How does a helical binder hold a surface where acidic side chains and exposed backbone lie beside greasy patches? Polar groups need partners to replace the water they lose, while hydrocarbon needs a snug cover. The target posing this problem is a DUF4258 domain-containing protein from Methanobrevibacter.

Target sequence: MNSFDEFIIGNIESIEWSFELTHFNQRLVENKISLNYIKHLIYEEDFIRYDQEPNNKYSVYYPAPASKEYDEIKIVFKCYEDKIDLITVMPITDKFKDKKISEIKKKRDKAQSSANKRFR

The starting design is a 63-residue minibinder that meets it with two helices: QEEERRLRRRFFRMVRRIAIRFYHKLEEAGGDEDARAEAFREFIENLERALRRYLEEVEEVRQ

Computed backbone of the complex, before any changes:
């Protein structure tokens, strides 16, 4: 079982995370994305979807804050047996789908504030 | 209690993640019977691990 499977089942604490890679941090600066927000996504949010890529890489998609021009944040995980490196991060936008994505994000934000009611 | 509700929400979030991964593995397997069997085995194993963690956490809160 690899580190991505541990991430899936929520054993975040069993994983050695690397947030310090030079390329990843350059991308955070370029895209004005906070490292603390990335940690919030990983520890506290559900991802929307992921794609498996060669060489034990996973593109994991998360919602962006409603205040941003882009709709999703893609984080690329490189997974080892007990370690995950964050390789890069990038904003995802599709201007032709902006209205639909904006509605989804609003519903998602409301759902998170109402999530306790659903699961009670 | 509020703590038990938070643990239950977390558990269902993990179940969602496990289901998404299972779906991906079934798609990758297609009609390959051995790969499908492995996907099911992993799905069950992940559910068992998530449930065990949840029950342990609830027990700790209840003491």
């Amino acid at each position: 079982m690899n580190s991505f499977d541990e991430f899936i089942i929520g054993n975040i604490e069993s994983i050695e995370w690397s947030f310090e890679l030079t390329h990843f941090n350059q991308r955070l600066v370029e895209n004005k994305i906070s490292l603390n927000y990335i940690k919030h996504l990983i520890y506290e949010e559900d991802f929307i979807r992921y794609d498996q890529e060669p060489n034990n890489k996973y593109s994991v998609y998360y919602p962006a804050p409603a205040s941003k021009e882009y709709d999703e944040i893609k984080i690329v995980f490189k997974c080892y047996e007990d370690k995950i490196d964050l390789i890069t991060v990038m904003p995802i936008t599709d201007k032709f789908k902006d209205k639909k994505i904006s509605e989804i994000k609003k519903k998602r934000d409301k759902a998170q504030s109402s999530a306790n009611k659903r699961f009670r | 209690q509020e703590e038990e509700r938070r643990l239950r929400r977390r558990f269902f979030r993990m179940v969602r993640r496990i289901a998404i991964r299972f779906y991906h593995k079934l798609e990758e397997a297609g009609g390959d019977e051995d790969a499908r069997a492995e996907a099911f085995r992993e799905f069950i194993e992940n559910l068992e691990r998530a449930l065990r963690r949840y029950l342990e956490e609830v027990e700790e809160v209840r003491q």

All structures and binding effects here are computed, and none is an experimental finding. Each step makes swaps in the binder and compares the result with the template, the best design so far.

Binder R21, in helix 1, forms a salt bridge with target D5, hydrogen-bonds to Y50 and rests against F4 and I8. What does R21→H do?

Prediction: The swap is expected to reduce affinity, and the model cannot place the variant reliably. Shorter and mostly uncharged, histidine probably cannot replace the salt bridge.

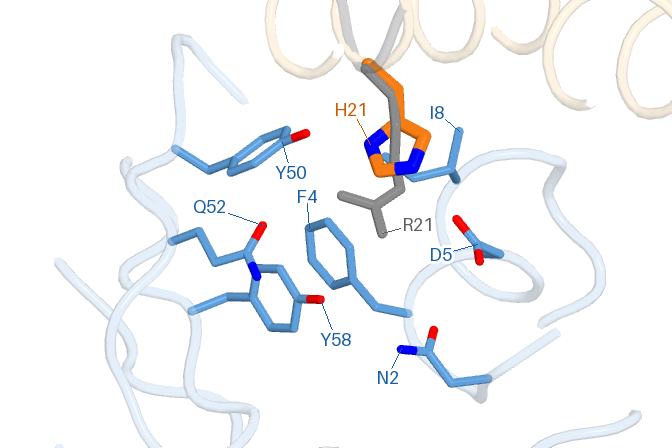
R21→H laid onto the template's pose near target D5, I8 and Y50, with the old side chain gray, the new one orange and target residues blue. Throughout, dashed lines are the polar contacts of just the one model drawn; the description keeps to bonds found in a majority of the models.

What about R21→F, which sets a ring in the same spot, together with E45→D, where helix 2 grazes target M1?

Prediction: The pair scores below the template, with no trustworthy pose. Phenylalanine offers target D5 no charge, though either swap could be responsible.

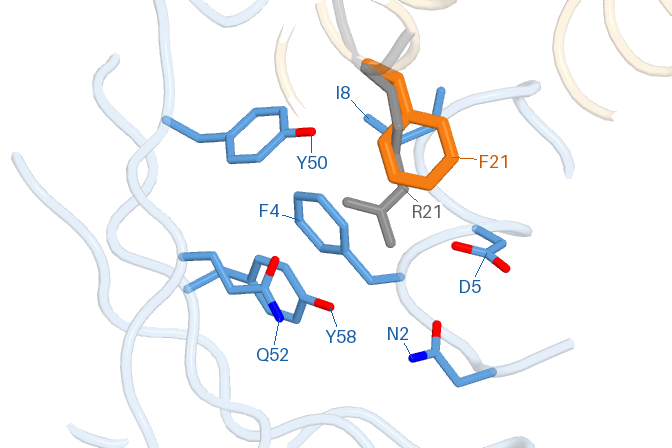
R21→F near target F4, D5, I8 and Y50.

In helix 2, binder R53 hydrogen-bonds to target N11 and the G10 backbone and pairs with E13. How does R53→D fare alongside E45→G, at the faint contact with target M1?

Prediction: Affinity is expected to fall sharply, and the pose is uncertain. Aspartate may repel target E13, and glycine may loosen the helix.

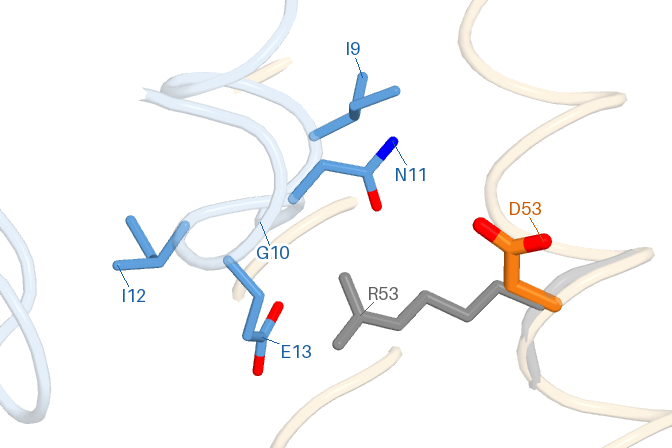
R53→D laid onto the template's pose near target G10, N11 and E13.

Binder H24, in helix 1, lies against target Y50 and hydrogen-bonds to its backbone. What follows from H24→T with E45→S, beside target M1?

Prediction: The combination is predicted to be deleterious. No dependable pose emerges, but threonine may be too short to reach that backbone.

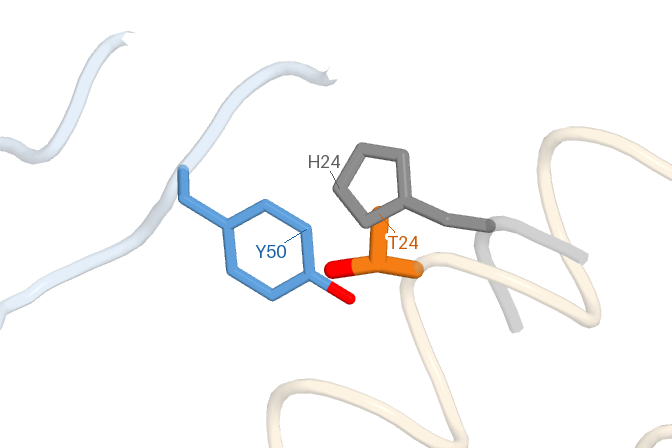
H24→T beside target Y50.

Binder I20, in helix 1, covers target F47 and Y50. What happens with I20→M plus R53→P, replacing the arginine bonded to target G10, N11 and E13?

Prediction: The pair is predicted to be neutral. Methionine keeps both aromatic partners and adds target R49, while proline makes no lasting contact. Either the arginine's bonds are dispensable or the swaps offset each other.

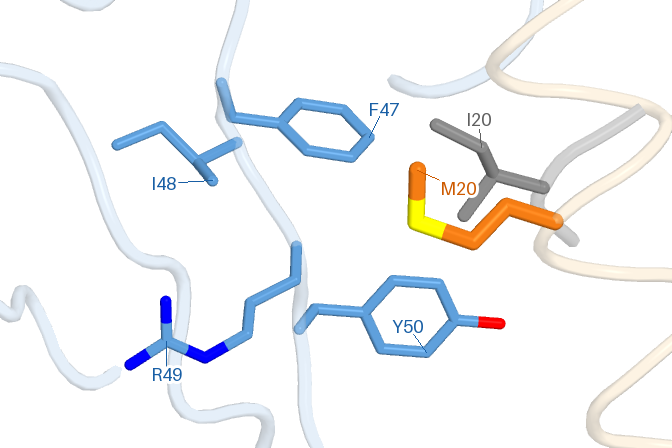
I20→M near target F47, R49 and Y50.

Binder F40, in helix 2, has no stable contact with the target. What is the effect of F40→T?

Prediction: The variant scores about level with the template. Threonine also stays clear of the target, consistent with a position outside the interface.

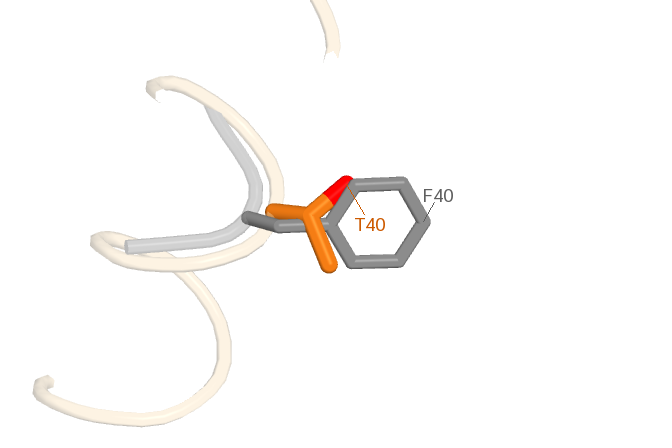
F40→T, with no target residue close enough to draw.

In helix 1, how does F12→Y, away from the target, combine with I20→T, over target F47 and Y50?

Prediction: Together they are expected to reduce affinity, and the placement is unreliable. Small, polar threonine may cover the rings poorly, although the tyrosine's effect cannot be separated.

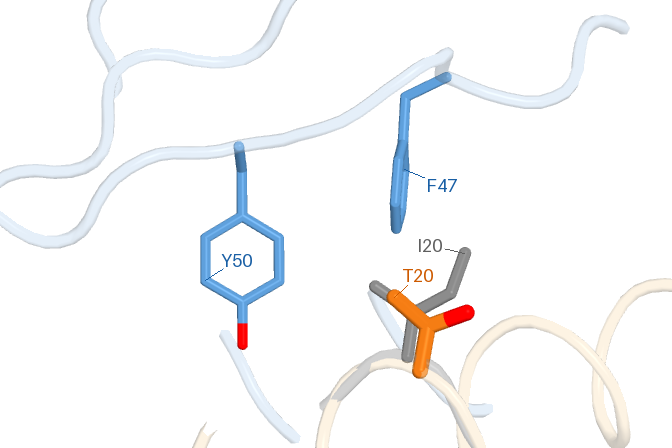
I20→T laid onto the template's pose near target F47 and Y50.

What if R21→Y replaces the partner of target D5, while E28→D shortens a helix 1 residue that brushes target Q52?

Prediction: This design scores below the template and has no convincing pose. Tyrosine can hydrogen-bond, but the missing positive charge may matter more.

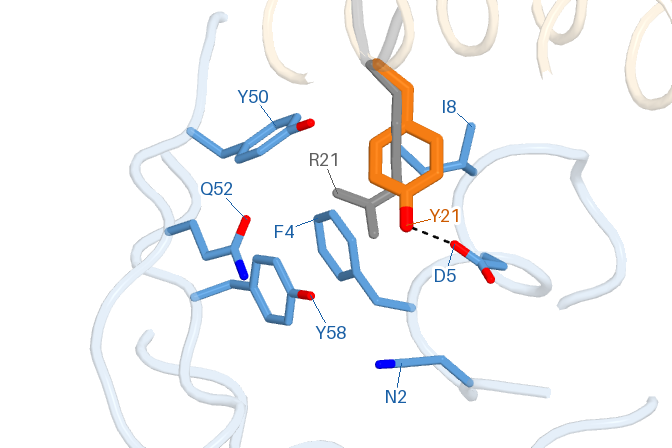
R21→Y near target D5, I8 and Y50.

Binder R13, in helix 1, leans on target D46. What comes of R13→F with R53→K, at the contact with target G10, N11 and E13?

Prediction: The swaps are predicted to be deleterious, leaving the pose in doubt. A hydrocarbon ring may be a poor neighbour for target D46, but lysine could contribute too.

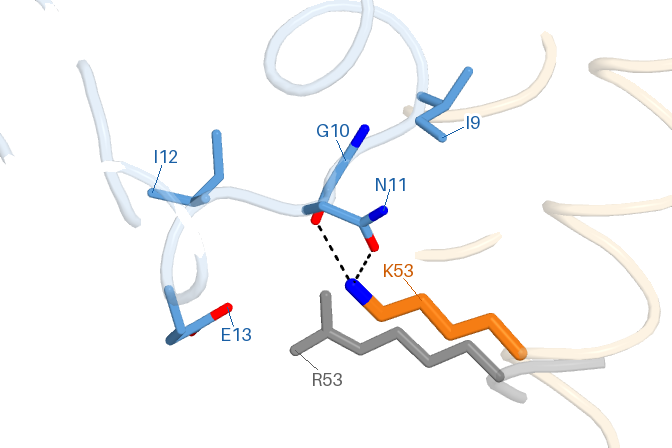
R53→K near target G10, N11 and E13.

How do R13→Y and R21→F fare, replacing the arginines beside target D46 and D5?

Prediction: Lower affinity is expected, again without a reliable pose. Both swaps remove positive charge next to an acid, a plausible cost.

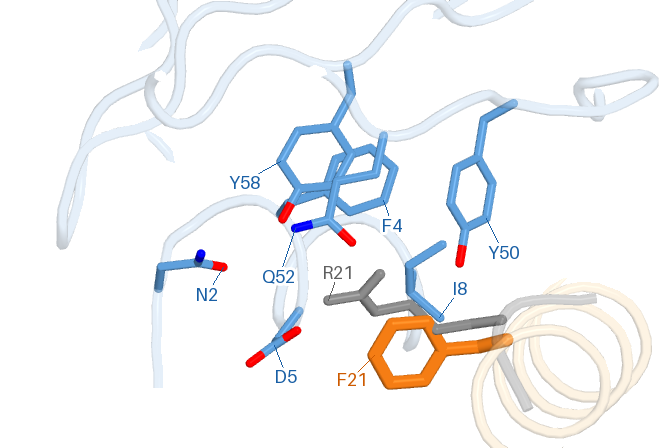
R21→F near target F4, D5 and I8.

Binder N46, in helix 2, touches target I9. What does N46→F bring?

Prediction: The swap is expected to enhance affinity, and this design becomes the template. The ring spans target M1, D5 and I9, probably burying more greasy surface than asparagine could. Binder R21 loses its contact with target F4 and its bond to Y50, suggesting that neither is essential.

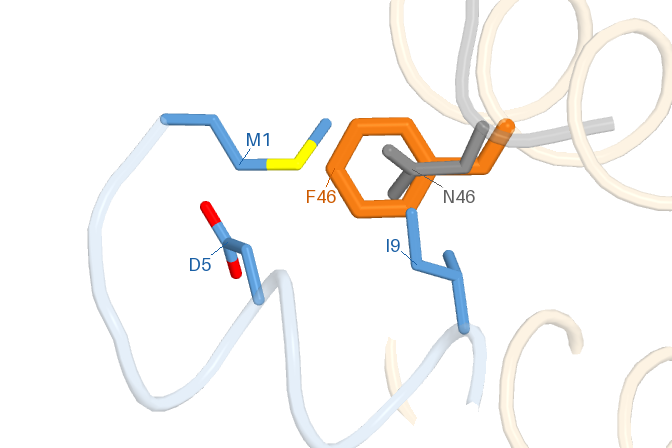
N46→F against target M1, D5 and I9.

Binder R49, in helix 2, touches target M1 and forms a salt bridge with E6. What results from R49→M together with R13→K, beside target D46?

Prediction: The pair scores above the template, and both swaps are carried forward. Methionine gives up the salt bridge but stays on target M1, a reasonable nonpolar match, while lysine stays on D46. Binder R17 trades backbone bonds with target F7 and E45 for one with I8 and settles against D46. This step alone cannot divide the credit.

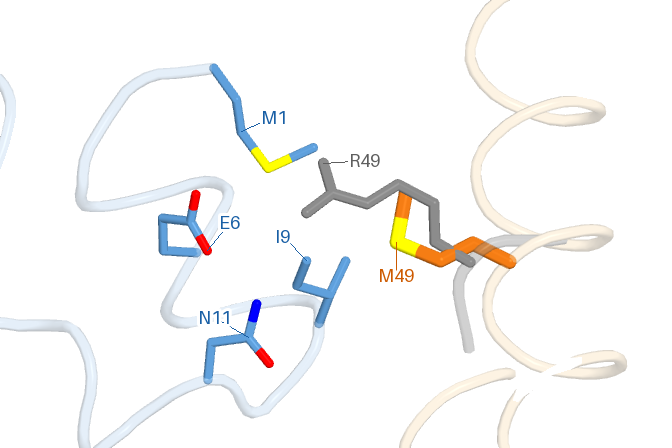
R49→M near target M1, E6 and I9.

Binder K13 now sits against target D46. What does K13→R do alone?

Prediction: The reversal is predicted to be deleterious. Arginine still touches target D46, but binder R17 no longer rests on it and shifts its backbone bond from target I8 to F7. Slimmer lysine may leave its neighbour more room.

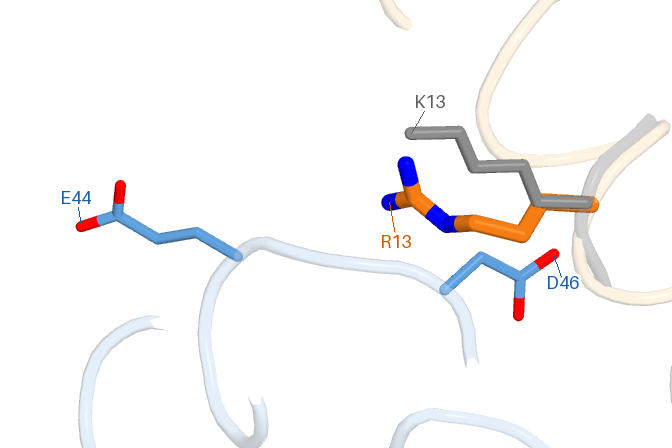
K13→R near target E44 and D46.

Binder M14, in helix 1, touches target I9, while binder R53 now hydrogen-bonds to target N11 and the I9 backbone. What about M14→A with R53→I?

Prediction: The pair is predicted to be beneficial and joins the template. Alanine only skims target I8 and I9, isoleucine nestles against I9 and N11, and binder K13 gains a bond to the target E44 backbone. A closer fit around I9 may explain the gain, though neither swap is isolated.

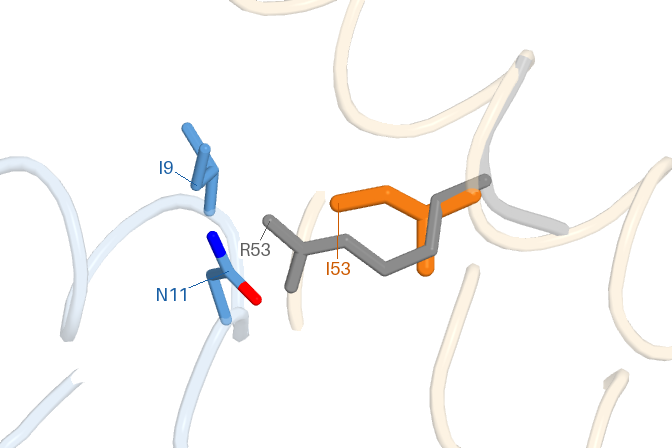
R53→I near target I9 and N11, with the old binder laid onto the new pose.

In helix 1, how does E4→L, off the interface, combine with H24→T, at the backbone bond to target Y50?

Prediction: The variant scores below the template. Leucine finds no partner, and threonine touches target Y50 without the bond. Binder R16 also loses a bond to the target I48 backbone. Weaker anchoring along this strand is a likely cause.

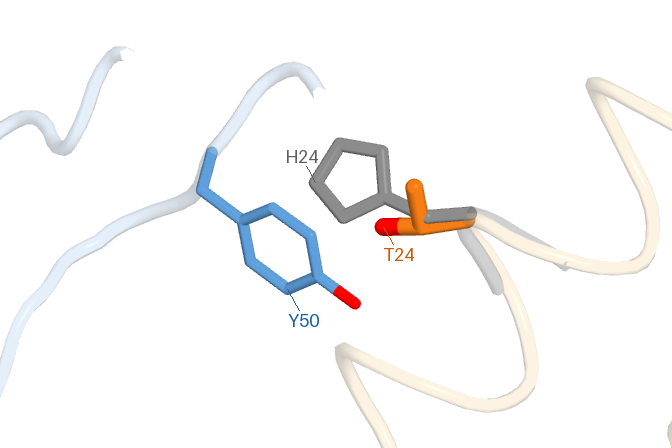
H24→T beside target Y50, with the old binder laid onto the new pose.

Binder K13 contacts target E44 and D46, and binder R21 contacts target D5 and I8. What do K13→R and R21→H do together?

Prediction: They are expected to reduce affinity greatly. Arginine keeps lysine's contacts and adds target E45. Histidine retains I8 but offers D5 only a hydrogen bond, and binder E42 now lies close to that acid. Uncompensated negative charge may be part of the penalty.

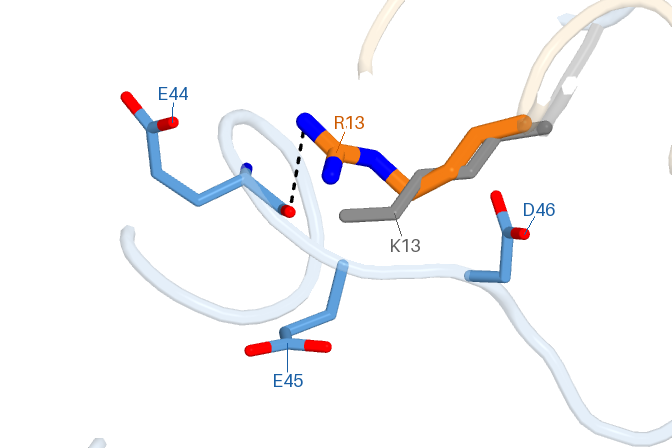
K13→R near target E44, E45 and D46.

And what of K13→R with H24→T, at the residues bonded to the backbone of target E44 and Y50?

Prediction: This design scores far below the template. Both new side chains touch the target, but both backbone bonds vanish, as does the one from binder R16 to target I48. Helix 1 probably loses its grip at several points.

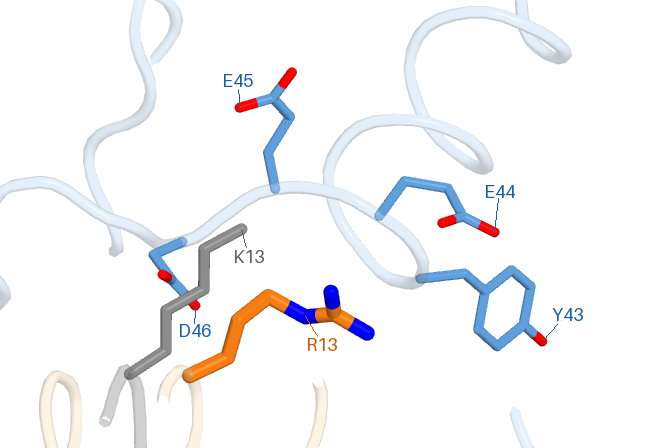
K13→R near target Y43, E44, E45 and D46.

The best design carries R13→K, M14→A, N46→F, R49→M and R53→I. It scores far above the start, and its modelled interface is confident: QEEERRLRRRFFKAVRRIAIRFYHKLEEAGGDEDARAEAFREFIEFLEMALRIYLEEVEEVRQ

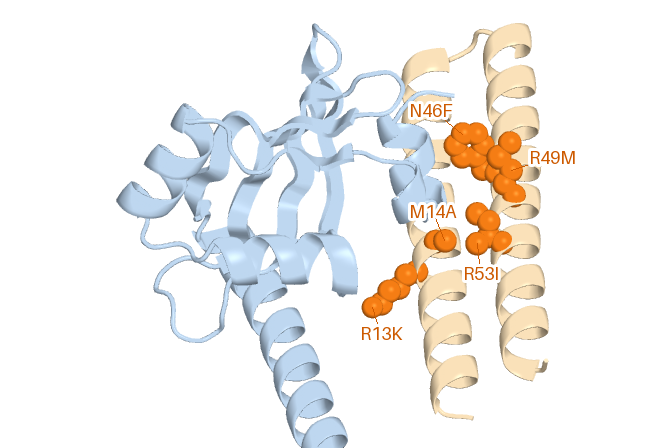
The final complex, with the target pale blue, the binder pale orange and side chains that differ from the start as orange spheres.

The predictions favor a polar grip from helix 1 beside a nonpolar cover from helix 2. In helix 1, they favor R21 opposite target D5, R16 and R17 pairing with target D46 and bonding to nearby backbone, and lysine rather than arginine at position 13. Target F47 and Y50 appear to suit a sizeable hydrophobic residue at binder position 20, with H24 reaching the Y50 backbone.

Around target M1 and I9, the favored binder residues are F46, M49 and I53, with I18 and a small A14 alongside, although only F46 is tested alone. The predictions argue against losing the charge at binder position 21 and, less firmly because those swaps come in pairs, against threonine at 20 or 24, aromatic rings at 13 and aspartate at 53.